User: The target is the hydrogenase maturation factor HypA from Eubacteriales: MHELSITEHLLEYCLTKAAEQNAVKIRSVRLCIGALKGIVPECIQTYLDLLAEGTIAEGMQVQAKILPLKIRCKDCGRNSEISSRQLFCPHCKGLHLQILSGKEFYIDSLEVDIDGNQSLTSDHGME
The starting antibody Fv is: VH: QVQLVESGPGLVQPSQSLSITCTVSGFPLDTYSVHWVRQSPGKGLEWLGVIDGDGDTDYNAAFISRLSITKDNSKSQVFFKMNSLQPNDTAVYYCDRENIYMHALLYWGQGTLVTVSA VL: DVLMTQSPLSLPVSLGDQASISCRSSQTLLDDFGHNLLEWYLQKPGQSPKLLIYKARFRAYGVPDRFSGSGSGTDFTLKISRVEAEDLGVYYCFQSLQYPNTFGGGTKLEIK

The predicted pose of the binder on its target:
């Protein structure tokens, strides 16, 4: 499954980063996911709950932020936020679009415990 | 909560068959592999075999001629049968659940002692 | 079959000492994804073995950070930075790369 493979790589990345910091627990991960990726955050959480069993990531919460699809129309020059199902300029109906955002997938931050102390690590890793 | 509990006969006469039932809870047998391991003073820990979620088995070659592992997913039970027991088969027998990500044996039963009389 | 050789067989220590246990495999434990499929277990008297380390270097949840695993390929080490009374027992290495899975012979950690 697409989300299963992504979640396994996510888990491995989180475990590796936590081990580098000698963490005893991973509490949560904040993901930024572009609207064009078609990734379902709830599926990531479901697969993570399965895969993380027995690791320091057991019970780790996924906090997903969907980043909007933003375009610049090459026909009229206007910037717009649009639906991934309606790929045209809402102002002029032009089809020549520059993608400004919506293709992202990255970890924004990782919340870990080190010796019972909570720590937040900001990272734009994975991908 | 994941738990595995072995139930066996305790004492077995030489040349007889051993049957052990592993009753599991907290996970579905159609997803997880269950392994069998024994521990004896002479040979330490020995891996005996595995049954996967689909019901496929792999056996240690030293035991394959006399070992059968089966299961009933709806009863949450795995069945271990070994024929032609001898005194050197005296051991504590464990069933163990494999962890999907680790491939390690994360959860162990308490074990059941099987004594084959001399 | 993959032969797993542990040393030493017995490791007497004083509380607070560092302890180091070696495990060697007869062939590489590296899988196709770059992971060493080597585990460490502790068995305390009257108990089932308990997982400490998986994939050679990752601690299972709840395992104290005084335990660390290292090594790659065929040569692996478990270290305990400051031995506590609760760490006493028999340590086993285990390979999960291929069937039959195999255990080391064990190392008994005991008080001098």
């Amino acid at each position: 499954m697409h989300e299963l493979s992504i979640t396994e790589h996510l888990l491995e990345y989180c475990l590796t980063k936590a081990a580098e910091q000698n963490a005893v627990k991973i509490r949560s991960v904040r993901l930024c996911i572009g609207a064009l990726k078609g990734i379902v955050p709830e599926c990531i959480q479901t697969y993570l709950d399965l895969l993380a069993e027995g690791t320091i990531a057991e019970g780790m919460q996924v906090q997903a932020k969907i980043l909007p699809l933003k375009i610049r129309c090459k026909d009229c020059g206007r910037n717009s936020e649009i639906s991934s199902r309606q790929l045209f300029c809402p102002h002029c109906k032009g089809l020549h679009l520059q993608i400004l955002s919506g293709k992202e997938f990255y970890i924004d931050s990782l919340e870990v415990d080190i010796d019972g102390n909570q720590s937040l690590t900001s990272d734009h890793g994975m991908e | 909560q994941v738990q595995l509990v072995e139930s066996g006969p305790g004492l077995v006469q030489p040349s007889q068959s051993l049957s052990i039932t592993c009753t599991v809870s907290g996970f579905p047998l159609d997803t997880y592999s269950v392994h069998w391991v024994r521990q004896s003073p002479g040979k330490g820990l020995e891996w005996l075999g595995v049954i996967d979620g689909d019901g496929d088995t792999d056996y240690n070659a030293a035991f394959i001629s006399r070992l059968s592992i089966t299961k009933d997913n709806s009863k949450s039970q795995v069945f271990f049968k070994m024929n032609s027991l001898q005194p050197n088969d005296t051991a504590v027998y464990y069933c163990d659940r494999e962890n999907i990500y680790m491939h390690a044996l994360l959860y162990w039963g308490q074990g059941t002692l099987v004594t084959v009389s001399a | 079959d993959v032969l797993m050789t542990q040393s030493p067989l017995s490791l007497p220590v004083s509380l607070g000492d560092q302890a180091s246990i070696s495990c060697r495999s007869s062939q590489t434990l590296l899988d196709d994804f770059g992971h060493n499929l080597l585990e460490w277990y502790l068995q305390k008297p009257g108990q089932s073995p308990k997982l400490l380390i998986y994939k050679a270097r990752f601690r299972a949840y709840g395992v104290p950070d005084r335990f660390s695993g290292s090594g790659s390929g065929t040569d692996f080490t478990l270290k305990i930075s400051r031995v506590e009374a609760e760490d006493l027992g028999v340590y086993y290495c285990f390979q999960s790369l291929q069937y039959p899975n195999t255990f080391g012979g064990g190392t008994k950690l005991e008080i001098k």
How does it sit?

Reply: All structures and outcomes here come from a prediction model, with nothing measured in a lab. HC and LC mark the antibody's heavy and light chains, each numbered sequentially; unprefixed residues are the target's.

From CDR-H3, HC Tyr101 lies against helical Glu8, Leu11, Leu15 and Leu51, while HC Arg97, HC Asn99 and HC Tyr107 bond to Glu53 in a loop. LC His35 hydrogen-bonds to Glu12, LC Phe58 rests on Leu15 and Ala19, and LC Tyr61 pairs backbones with Gly54. This design is our first reference.

User: In CDR-L2, LC Arg57 grazes Thr16 and Ala19, beside LC Phe58. Should I expect LC R57K with LC F58Y to boost binding?

Reply: No, expect a decline. The model cannot place this variant confidently. The added hydroxyl may suit the nonpolar Leu15 patch poorly, though the lysine could also be responsible.

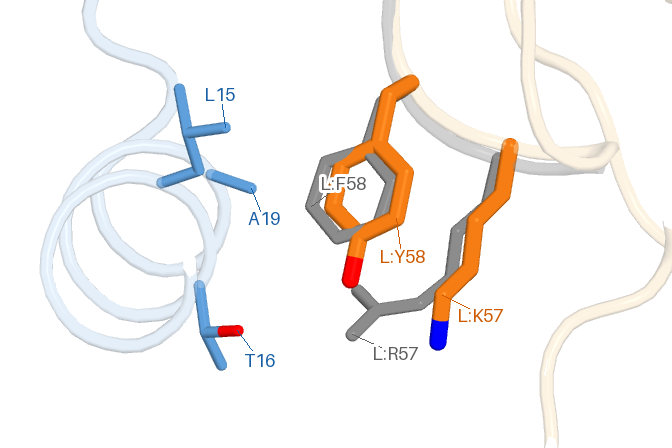
LC F58Y and LC R57K near Leu15, Thr16 and Ala19, with old side chains gray, new ones orange and target residues blue. These views use one predicted model apiece and draw its polar contacts as dashes; only those that persist from model to model count as bonds in the text.

User: Consider HC Y101F, at the ring against Glu8 and the leucines, with LC F33Y, at a CDR-L1 residue lacking steady contact. Does the pair raise, lower or preserve binding?

Reply: It is predicted to raise it, and becomes the reference. HC Phe101 keeps the leucines and trades Glu8 for Glu12, while LC Arg57 gains a hydrogen bond to Thr16. LC Tyr33 makes no steady contact, so a better hydrophobic fit without the HC hydroxyl is plausible, though not isolated.

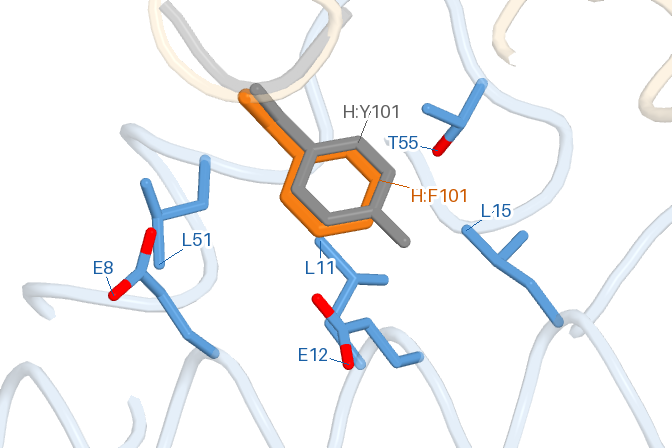
HC Y101F among Glu8, Leu11, Glu12, Leu15 and Leu51.

User: HC Met102 covers Gly54 and Thr55, and LC Phe58 now touches Leu15, Thr16 and Ala19. Does HC M102Y with LC F58N give better affinity than the reference?

Reply: No, predicted affinity is much poorer, and no reliable pose emerges. Tyrosine may be too bulky against the loop, and asparagine gives up a hydrophobic ring.

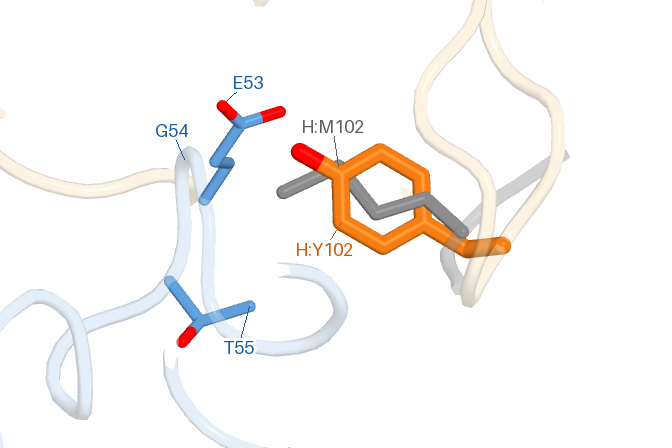
HC M102Y beside Glu53, Gly54 and Thr55.

User: HC Arg97 forms a salt bridge with Glu53. Should I expect HC R97H, with LC F58W on the Leu15 patch, to boost binding?

Reply: No, expect a steep decline. The antibody docks differently, with HC His97 hydrogen-bonded to His9 and LC Trp58 on Glu20. Shorter, mostly neutral histidine probably cannot replace arginine's charge pairing, and tryptophan may crowd the helix.

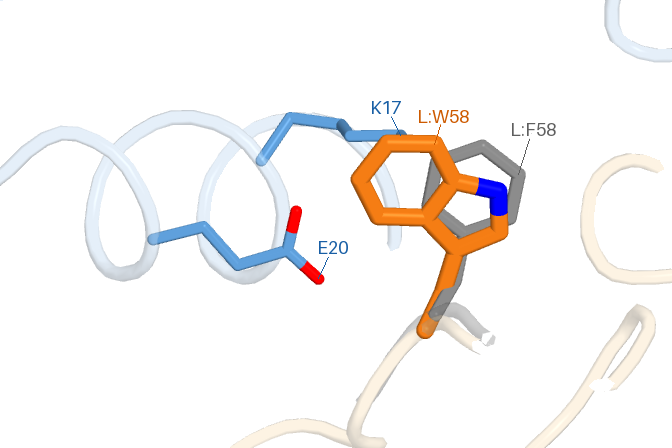
LC F58W near Lys17 and Glu20, with the old binder laid onto the new pose.

User: Consider HC F101E, at the ring among the leucines, with LC R59Y, whose arginine brushes Asn22, Ala23 and Ile56. What happens to binding?

Reply: The prediction is far lower binding, without a trustworthy pose. Burying a carboxylate among leucines and near Glu12 is probably costly, although the tyrosine's share is unknown.

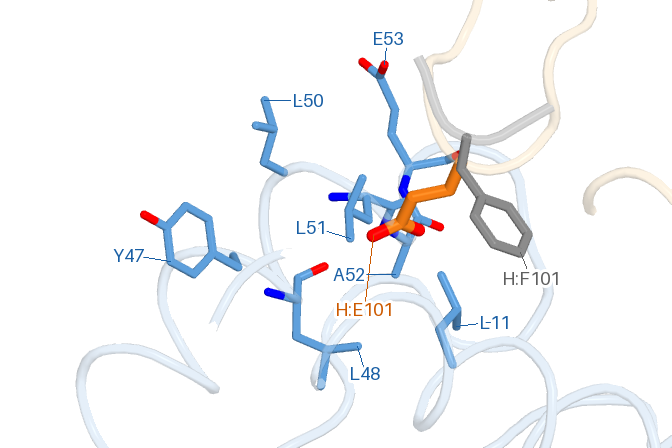
HC F101E near Leu11, Leu50 and Leu51, with the variant laid onto the reference pose.

User: HC Tyr107 leans on Glu53, and LC Arg57 bonds to Thr16. Does HC Y107L with LC R57Q improve affinity?

Reply: No, predicted affinity is about equal, so the reference stays. HC Leu107 only skims Glu53, LC Gln57 has no steady partner, and LC Phe58 loses Thr16 and Ala19. These contacts seem dispensable here.

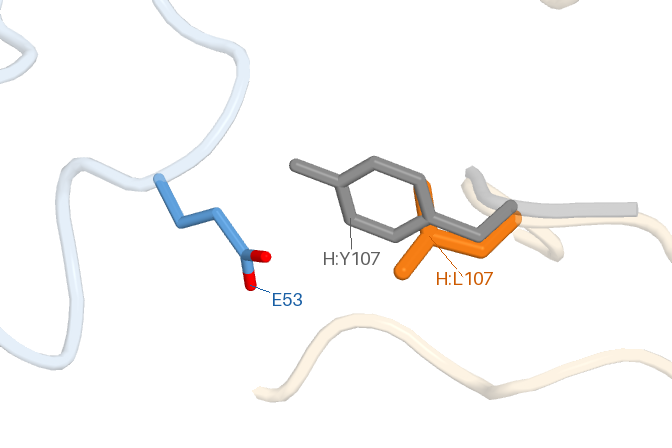
HC Y107L beside Glu53.

User: LC Lys55 has no steady contact, while LC Phe58 covers the Leu15 patch. Should I expect LC K55L with LC F58Q to boost binding?

Reply: No, expect a large decline. The model finds no convincing placement. Glutamine is probably a poor substitute for the ring, and losing a positive charge near Glu12 may also hurt.

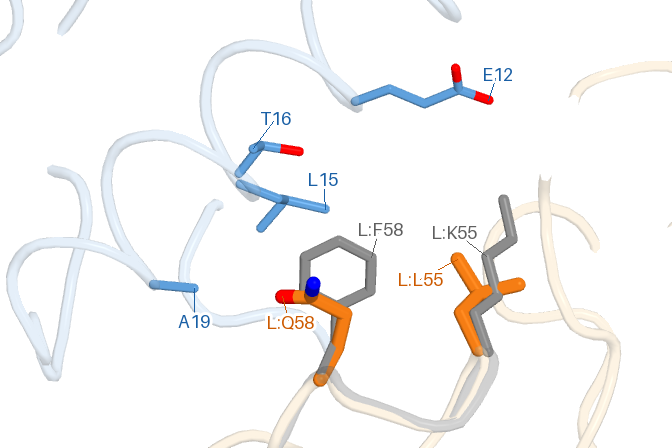
LC F58Q and LC K55L near Glu12, Leu15, Thr16 and Ala19, with the variant laid onto the reference pose.

User: Consider HC Y107H, again at the ring on Glu53, with LC A60S, whose alanine just reaches Gly54. Does this raise, lower or preserve binding?

Reply: It is predicted to preserve it, and the reference stands. HC His107 hydrogen-bonds to Glu53 and LC Ser60 to the Gly54 backbone, while LC His35 stops packing against Glu12. The new bonds may merely replace bonds to water.

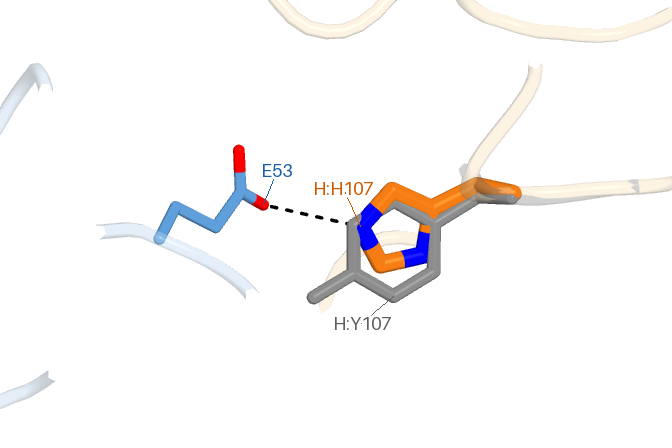
HC Y107H next to Glu53.

User: HC Asn99 bonds to the Glu53 backbone, and HC Phe101 spans three leucines and Glu12. Does HC N99T with HC F101L give better affinity?

Reply: No, poorer affinity is predicted. HC Thr99 loses the bond, HC Leu101 keeps only Leu11, and LC contacts with Glu12 and Thr16 diminish. Both smaller side chains probably fall short of their partners.

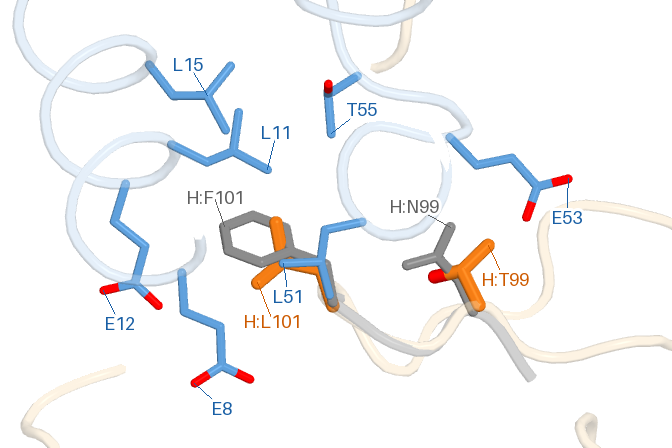
HC F101L and HC N99T near Leu11, Leu15, Leu51 and Glu53.

User: HC Ile100 rests on Leu50, and LC His35 both packs against and bonds to Glu12. Should I expect HC I100P with LC H35S to boost binding?

Reply: Yes, a boost is likely, making this the reference. HC Pro100 only grazes Leu50 and Leu51, but HC Tyr32 now meets Leu50, and HC Asn99 adds a bond to the Leu51 backbone. LC Ser35 keeps the Glu12 bond. Proline may favorably shape CDR-H3, or serine may relieve crowding.

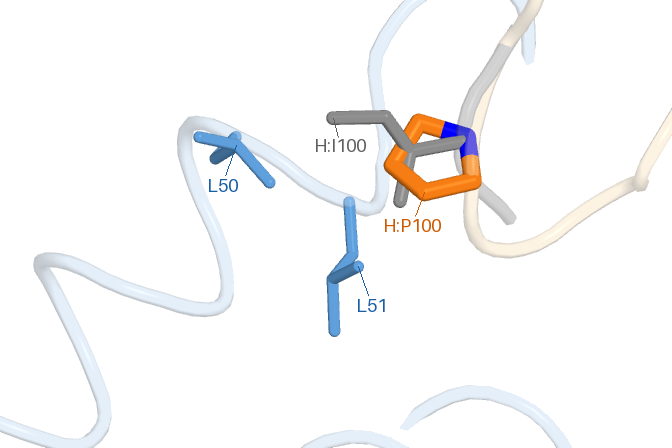
HC I100P beside Leu50 and Leu51.

User: Consider HC F101L with HC Y107L, replacing the ring among the leucines and the one now hydrogen-bonded to Glu53. How does binding respond?

Reply: It is predicted to fall sharply, with no dependable pose. HC Y107L was tolerated earlier while HC F101L was part of a decline, which points toward HC Phe101, though the reference has since changed.

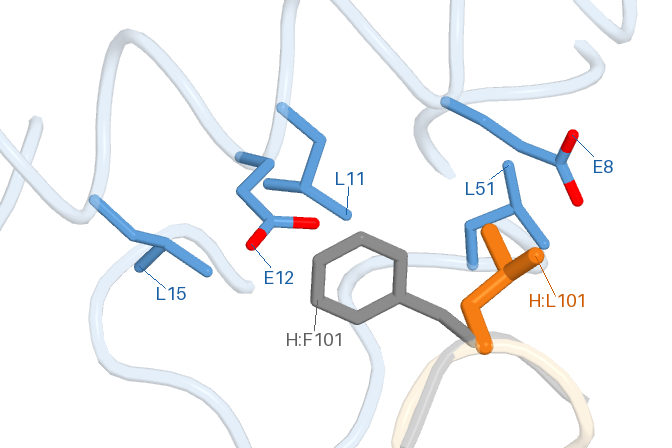
HC F101L near Leu11, Leu15 and Leu51, with the variant laid onto the reference pose.

User: LC Phe58 now touches Leu15 and Thr16, and LC Ala60 skims Gly54. Does LC F58W with LC A60L give better affinity?

Reply: No, modelled affinity is far poorer. LC Trp58 contacts Leu15 and Ala19, and LC Leu60 presses on Gly54, but the pose shifts and LC Arg57 loses its Thr16 bond. The added bulk probably displaces CDR-L2.

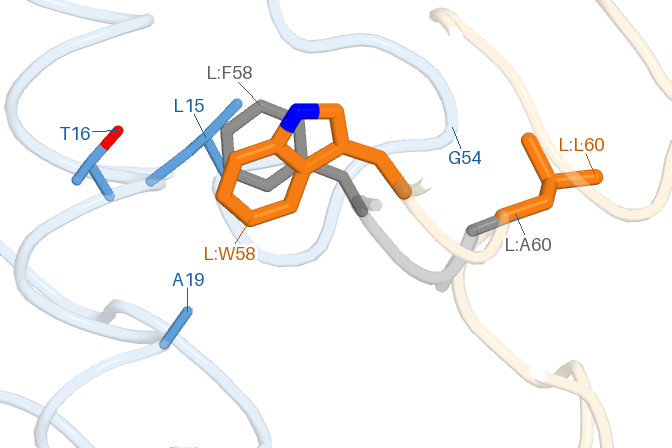
LC F58W and LC A60L near Leu15, Thr16, Ala19 and Gly54.

User: In CDR-H1, HC Thr31 brushes Leu50, while HC Asn99 bonds to the Leu51 and Glu53 backbones. Should I expect HC T31I with HC N99Q to boost binding?

Reply: Yes, a boost is likely, and this becomes the reference. HC Ile31 still only brushes Leu50, and HC Gln99 keeps both bonds. The contacts do not explain the gain.

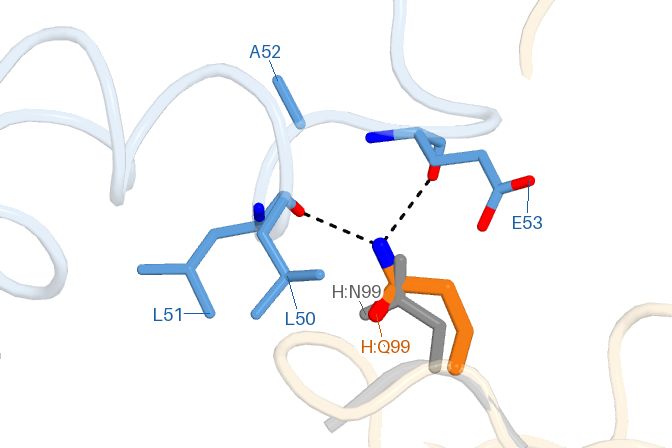
HC N99Q beside Leu50, Leu51, Ala52 and Glu53.

User: Consider HC Y32L and LC Y54T, at tyrosines lying on Leu50 and, from the framework, Thr55. Do they raise, lower or preserve binding?

Reply: They are predicted to lower it. HC Leu32 retains Leu50, but LC Thr54 has no steady contact, HC Met102 loses Thr55, and LC Tyr61 loses Lys25. The framework ring may support this cluster.

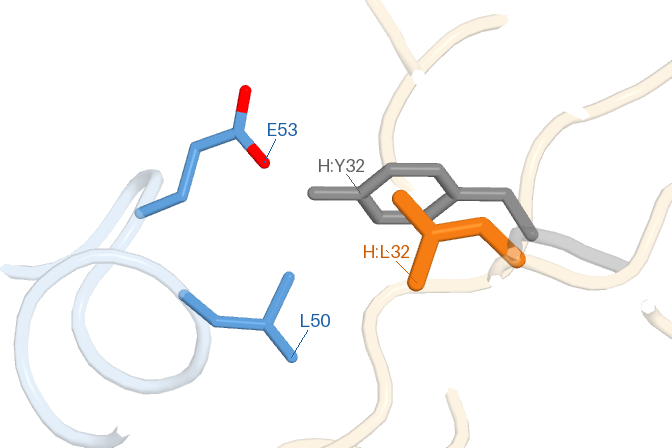
HC Y32L near Leu50 and Glu53.

User: Which design is best overall?

Reply: The one carrying HC T31I, HC N99Q, HC I100P, HC Y101F, LC F33Y and LC H35S. It has a confident interface and far better predicted binding than the start: VH: QVQLVESGPGLVQPSQSLSITCTVSGFPLDIYSVHWVRQSPGKGLEWLGVIDGDGDTDYNAAFISRLSITKDNSKSQVFFKMNSLQPNDTAVYYCDREQPFMHALLYWGQGTLVTVSA VL: DVLMTQSPLSLPVSLGDQASISCRSSQTLLDDYGSNLLEWYLQKPGQSPKLLIYKARFRAYGVPDRFSGSGSGTDFTLKISRVEAEDLGVYYCFQSLQYPNTFGGGTKLEIK

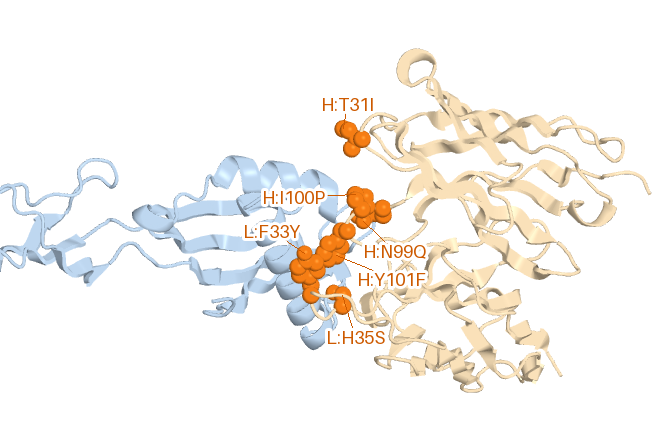
The final complex, with target pale blue, binder pale orange and changed side chains as orange spheres.

User: What does this target want from a binder?

Reply: Substitutions came in pairs, so individual roles are inferred. The predictions favor phenylalanine at HC 101 against Leu11, Leu15 and Leu51, and at LC 58 against Leu15 and Thr16. They favor positive charges facing the glutamates: HC Arg97 at Glu53, and LC Lys55, which in the final design pairs with Glu12 alongside LC Ser35's hydrogen bond.

They also favor an amide at HC 99 for the Leu51 and Glu53 backbones, proline beside it, and HC Met102, LC Tyr54 and LC Tyr61 around Gly54 to Ile56. HC 107 and LC 57 appear more tolerant. Avoid shrinking either phenylalanine or making it polar, losing the Glu53 salt bridge, and adding bulk at LC 58 or against Gly54.